Nanobody variants against a Bacillales phosphoglycerate mutase

The target was phosphoglycerate mutase from Bacillales, possibly a single domain of it: MLLLILRHGQTEADILNVHEGRADYEMTETGHKQAKKMAQYISSKFNPNVVISSTMTRTKQTTEHIVKSLSTQVVYDQRLVEWNNGVLAGLKREEALKRYPMPPNGRPLTEAIEEGESELAFRHRVEEAIYEILEQYKDSDQILIVSHGGTISHLLNILLGYSITGGMIFPTADLGLHCIEIKEDKKIVRFLNYSLERFQ

The starting nanobody, numbered sequentially like the target, was: EVQLVESGGGLVKPGGSLRLSCAASGFTIRDYVMAWFRQAPGKEREFVSAIFTDGDTYYADSVKGRFTISRDNAKNSLYLQMNSLRAEDTAVYYCAAFLARDYGGLSSYWGQGTLVTVSS

All structures and changes in binding described here were computed, and none was checked by experiment.

We begin with Y58F in the binder's CDR2, where the tyrosine lay against target R93, E94 and L97. Predicted binding was essentially unchanged, so the starting design stayed. The phenylalanine kept only the E94 contact, suggesting that the hydroxyl and the other two contacts contributed little.

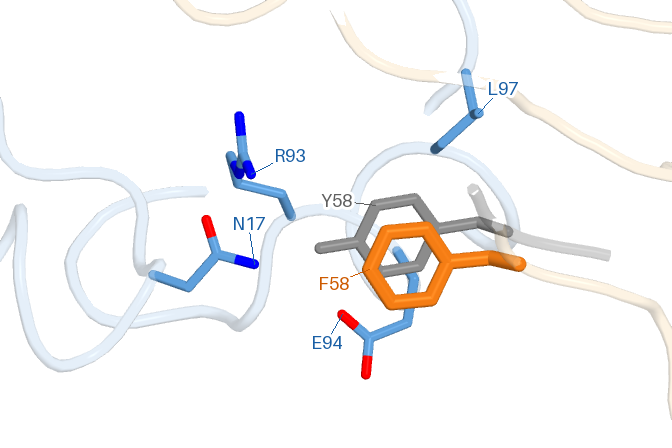
Y58F is shown with the old side chain in gray, the new one in orange, and target N17, R93, E94 and L97 in blue. Each close-up shows one of several predicted models, with close polar atoms joined by dashes; the description keeps to bonds found in a majority of the models.

Next came D54N+F98L+R101Y. Binder D54 in CDR2 formed a salt bridge with target R93, while in CDR3, F98 touched target M102 and R101 sat near the like-charged R93. This variant was predicted to bind worse and was dropped. It could not be placed reliably on the target, so we can only suspect the removed negative charge or the missing ring at position 98.

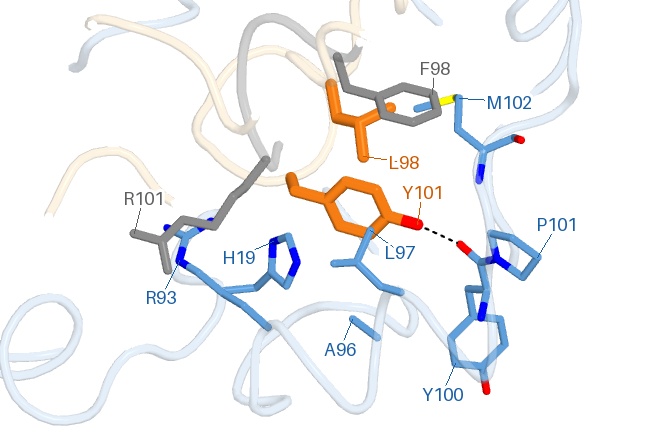
R101Y and F98L are shown with target H19, R93, L97, P101 and M102.

R101F+D102I+L106Y changed three CDR3 residues. Besides R101 near target R93, these were D102, which hydrogen-bonded to target H19 and touched W83, and L106, which rested on target L109 and E119. The combination was predicted to improve binding and became the best design so far. The binder shifted, bringing Y106 onto target M102, while F101 and I102 had no stable partners. Binder F37, F47 and F98 gained contacts with target P101, K98 and L97, respectively. Less charge repulsion and more aromatic packing may both have helped, but no single substitution can take the credit.

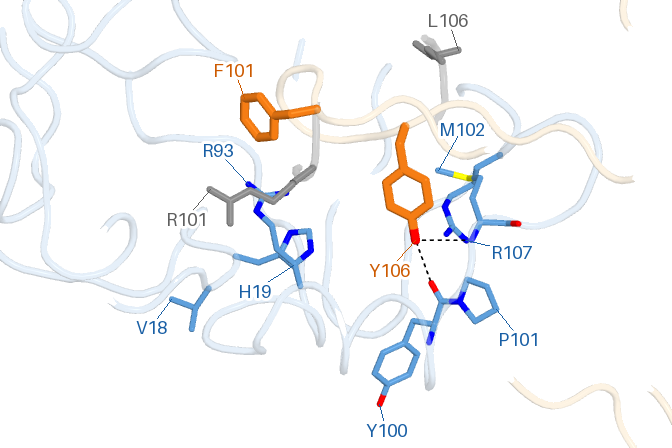
R101F and L106Y are shown with target H19, R93, P101, M102 and R107.

On that background, I102D put aspartate back in place of an isoleucine with no lasting target contact. It made no appreciable difference to predicted binding, and I102 stayed. The binder moved again, and the aspartate only grazed target W83. Apparently neither side chain had much to do in this setting.

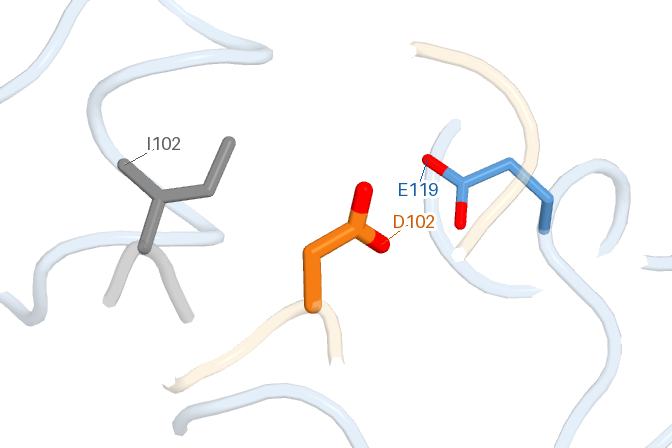
I102D is shown near target E119, with the old binder overlaid on the new pose.

Now consider G105F, at a CDR3 glycine that just brushed target W83. The variant was predicted to bind better and was carried forward. The new ring lay against target H19, probably supplying a packing surface that glycine could not offer.

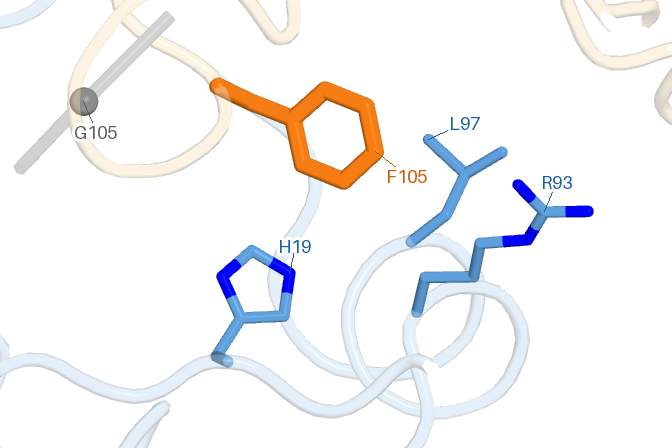
G105F is shown with target H19, R93 and L97, with the old binder overlaid on the new pose.

Y106D+S108D placed two aspartates in CDR3. Binder Y106 by now rested on target I169, while S108 touched target M102 and hydrogen-bonded to the backbone of P103. The pair was predicted to impair binding severely and was discarded. No dependable model of the complex emerged, although carboxylates would plausibly be costly to bury beside isoleucine and methionine.

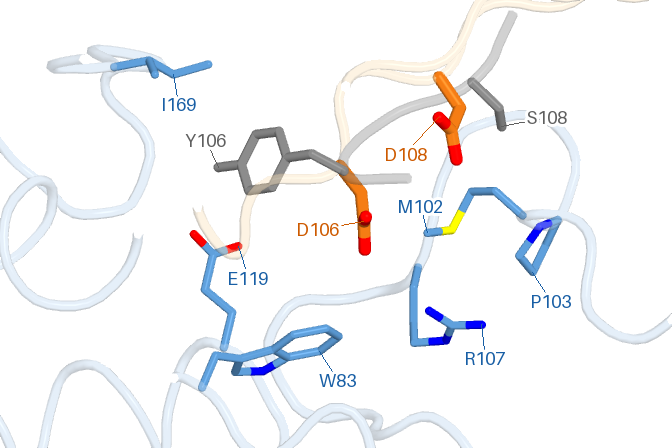
Y106D+S108D is shown with target M102, P103, E119 and I169.

In Y58F+G104N+S107T, the outgoing tyrosine touched target E94, while the CDR3 glycine and serine only skimmed target H19 and M102, respectively. Predicted binding stayed about level, and the variant was not adopted. F58 kept the E94 contact, N104 met target W83, and T107 had no consistent partner. Binder Y103 also gained a hydrogen bond to the backbone of target T172, a reminder that extra contacts need not add up to a gain.

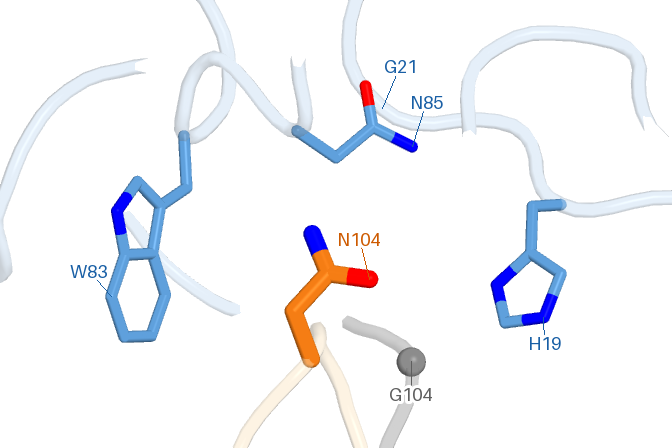
G104N is shown with target H19, G21, W83 and N85.

F98L+S108G addressed two binder residues that shared target M102. F98 also covered target L97 and P101, and S108 held its hydrogen bond to the P103 backbone. This variant was predicted to bind far worse and was set aside. Its placement was too uncertain to read contacts from, but shrinking both side chains may have loosened the hold on that target loop.

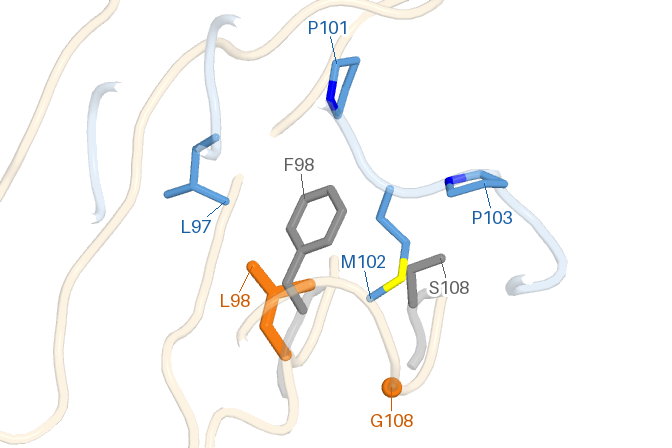
F98L+S108G is shown with target L97, P101, M102 and P103.

F98Y+Y103F+S108V changed those same two residues along with Y103 in CDR3, which lay against target W83, F122 and G150 and hydrogen-bonded to E119. Together they were predicted to impair binding, and none was kept. In the shifted complex, Y98 retained only target L97, V108 had no stable contact, and F103 lay across a patch including target G149, G150 and I169. Framework F47 also came away from target L97 and K98. The broad packing of F103 apparently did not offset the losses.

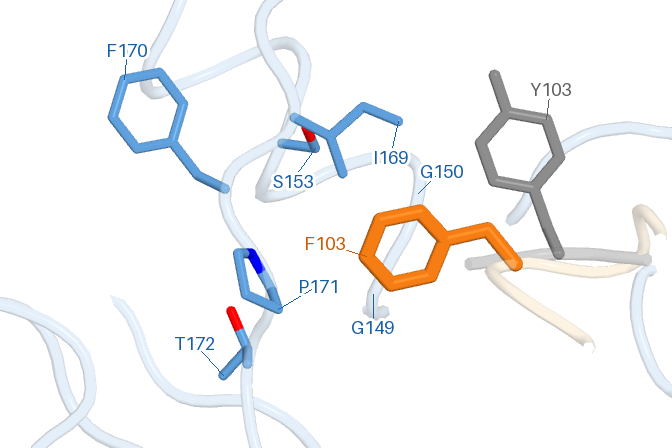
Y103F is shown with target G149, G150, S153, I169, F170 and P171.

Over in CDR1, V33M lengthened a side chain that scarcely reached target L97. The prediction was for worse binding, so valine stayed. The methionine reached target M102, but the binder shifted, its F98 leaving target L97 and P101 and its F52 leaving target E94. The longer side chain seems to have displaced more useful aromatic packing.

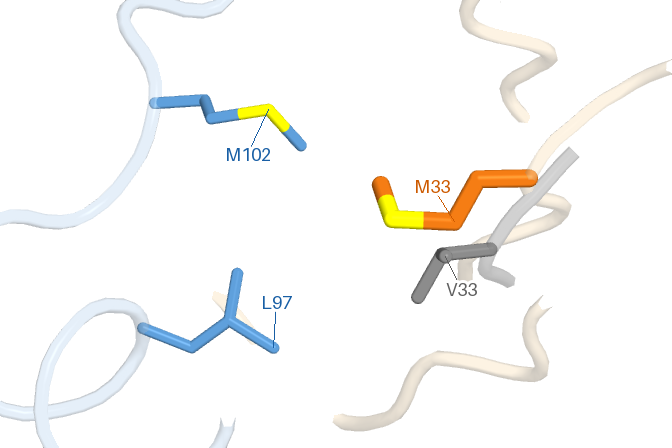
V33M is shown with target L97 and M102.

I102D+S107V took us back to CDR3, where I102 now sat against target G149 and I169, and S107 lightly touched target M102. The pair was predicted to improve binding greatly and became the best design so far. D102 formed a salt bridge with target R7 and a backbone-to-backbone hydrogen bond with E20, despite the nearby negative charges of E20 and E82. V107 only grazed target I169. Binder Y103 and G104 gained backbone hydrogen bonds to target N85 and H19, respectively, and F105 reached target A96. Recall that I102D alone had been neutral before F105 was present. Perhaps F105, V107 or both helped the loop present the aspartate to R7, but these variants did not separate their roles.

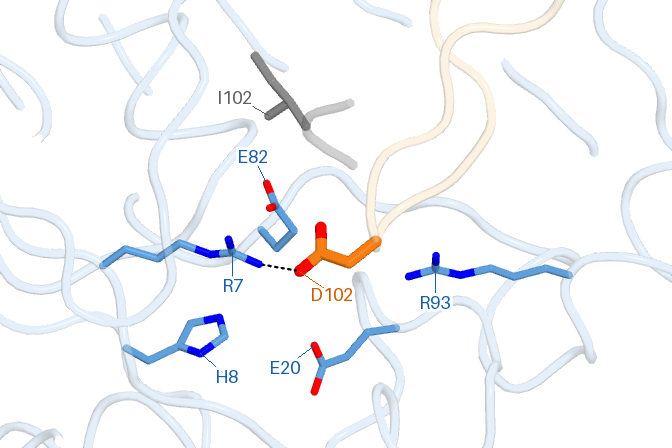
I102D is shown with target R7, H8, E20 and E82, with the old binder overlaid on the new pose.

F98D+F105G+S108V followed. Binder F98 lay on target L97, P101 and M102, F105 on target H19, A96 and L97, and S108 on target M102 and P103. Much worse binding was predicted, and the variant was dropped. As the binder moved, D98 kept only M102, G105 made glancing contacts, V108 had no steady partner, and the salt bridge to target R7 disappeared. Taking two rings off a largely nonpolar surface probably contributed, though S108V could also explain much of the loss.

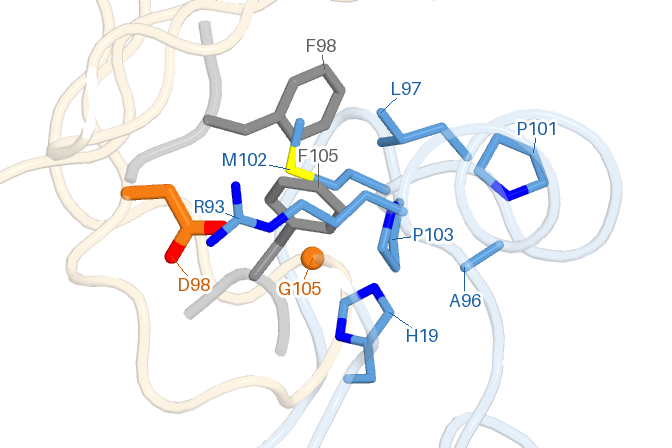
F105G and F98D are shown with target H19, A96, L97, P101 and M102.

With G104N+Y106N, the residues replaced were a glycine whose backbone hydrogen-bonded to target H19 and a tyrosine that touched target I169 and hydrogen-bonded to E119. The pair was predicted to impair binding sharply and was not retained. In a shifted complex, N104 met target W83, N106 hardly reached target M102, and binder D102 lost its bonds to R7 and E20. The earlier tolerance of G104N points toward the missing tyrosine, but the glycine had since gained its hydrogen bond and may have mattered too.

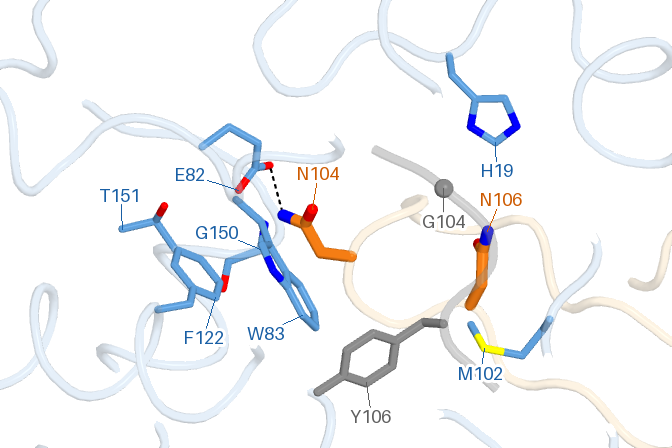
G104N+Y106N is shown with target H19, E82, W83 and M102.

S108V was then tried alone, at the serine that touched target M102 and hydrogen-bonded to the P103 backbone. This variant was predicted to bind far worse, so serine stayed. Valine made no lasting contact, and binder F52, F98 and F105 each lost some packing, although binder D61 gained a salt bridge with target K98. The position appears to need a small hydrogen-bonding side chain, consistent with the losses in every combination that replaced it.

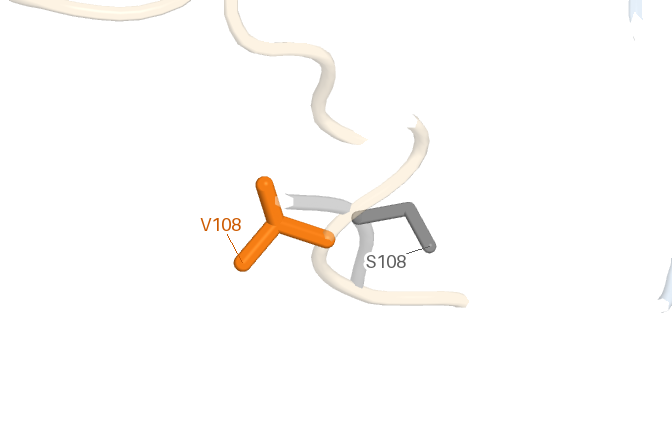
S108V is shown with the old binder overlaid on the new pose and no target residue near enough to draw.

In Y58H+F101K+V107Y, the outgoing Y58 rested on target E94 and F101 on target I169, which V107 also brushed. The substitutions were predicted to impair binding and were left out. H58 kept the E94 contact, K101 made a backbone hydrogen bond to target H19, and Y107 skimmed target M102. Meanwhile binder F105 lost target H19 and A96, and Y106 lost its hydrogen bond to target E119. Disturbing those neighbours may have outweighed the new hydrogen bonds.

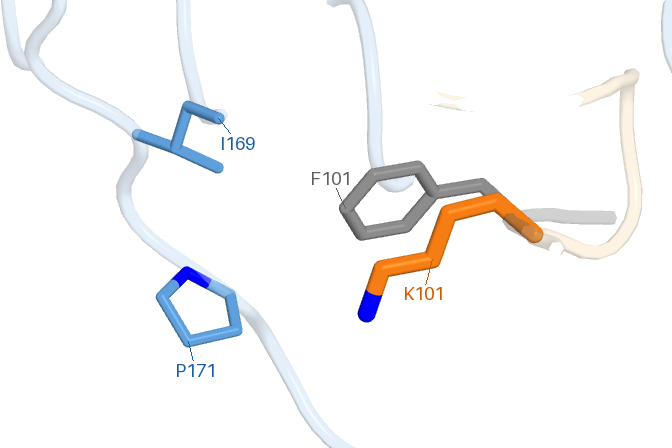
F101K is shown with target I169 and P171.

The best design overall was therefore the one reached with I102D+S107V, which differed from the start by R101F+G105F+L106Y+S107V. It was predicted to bind far better than the start, with moderate confidence in the modelled interface.

Its sequence was: EVQLVESGGGLVKPGGSLRLSCAASGFTIRDYVMAWFRQAPGKEREFVSAIFTDGDTYYADSVKGRFTISRDNAKNSLYLQMNSLRAEDTAVYYCAAFLAFDYGFYVSYWGQGTLVTVSS

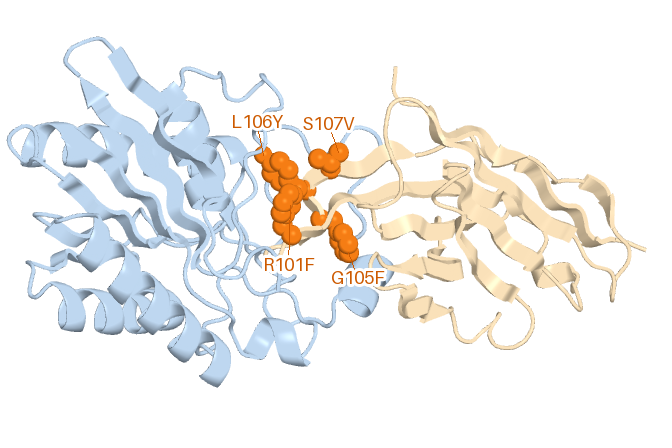
The final complex is shown with the target in pale blue, the binder in pale orange, and side chains that differ from the start as orange spheres.

So what did this target want? The predictions favored aromatic side chains around target L97, supplied by binder F37, F47, F52, F98 and F105, with F98 also covering target P101 and M102. They favored a small hydrogen-bonding serine at binder position 108, holding the target loop that framework W110 also touched. Elsewhere in CDR3, the favored arrangement had Y103 on target W83, F101 and Y106 on target I169, and the backbone of G104 bonded to target H19. It also paired D102 with target R7, in the company of F105 and V107. Of these preferences, only those for F105 and S108 were isolated by single substitutions.

Binder position 58 accepted either tyrosine or phenylalanine. The predictions argued against methionine at 33, valine at 108, and combinations that replaced F98 or put a small polar or acidic residue at 106. They also disfavored new contacts that came at the expense of the established aromatic packing.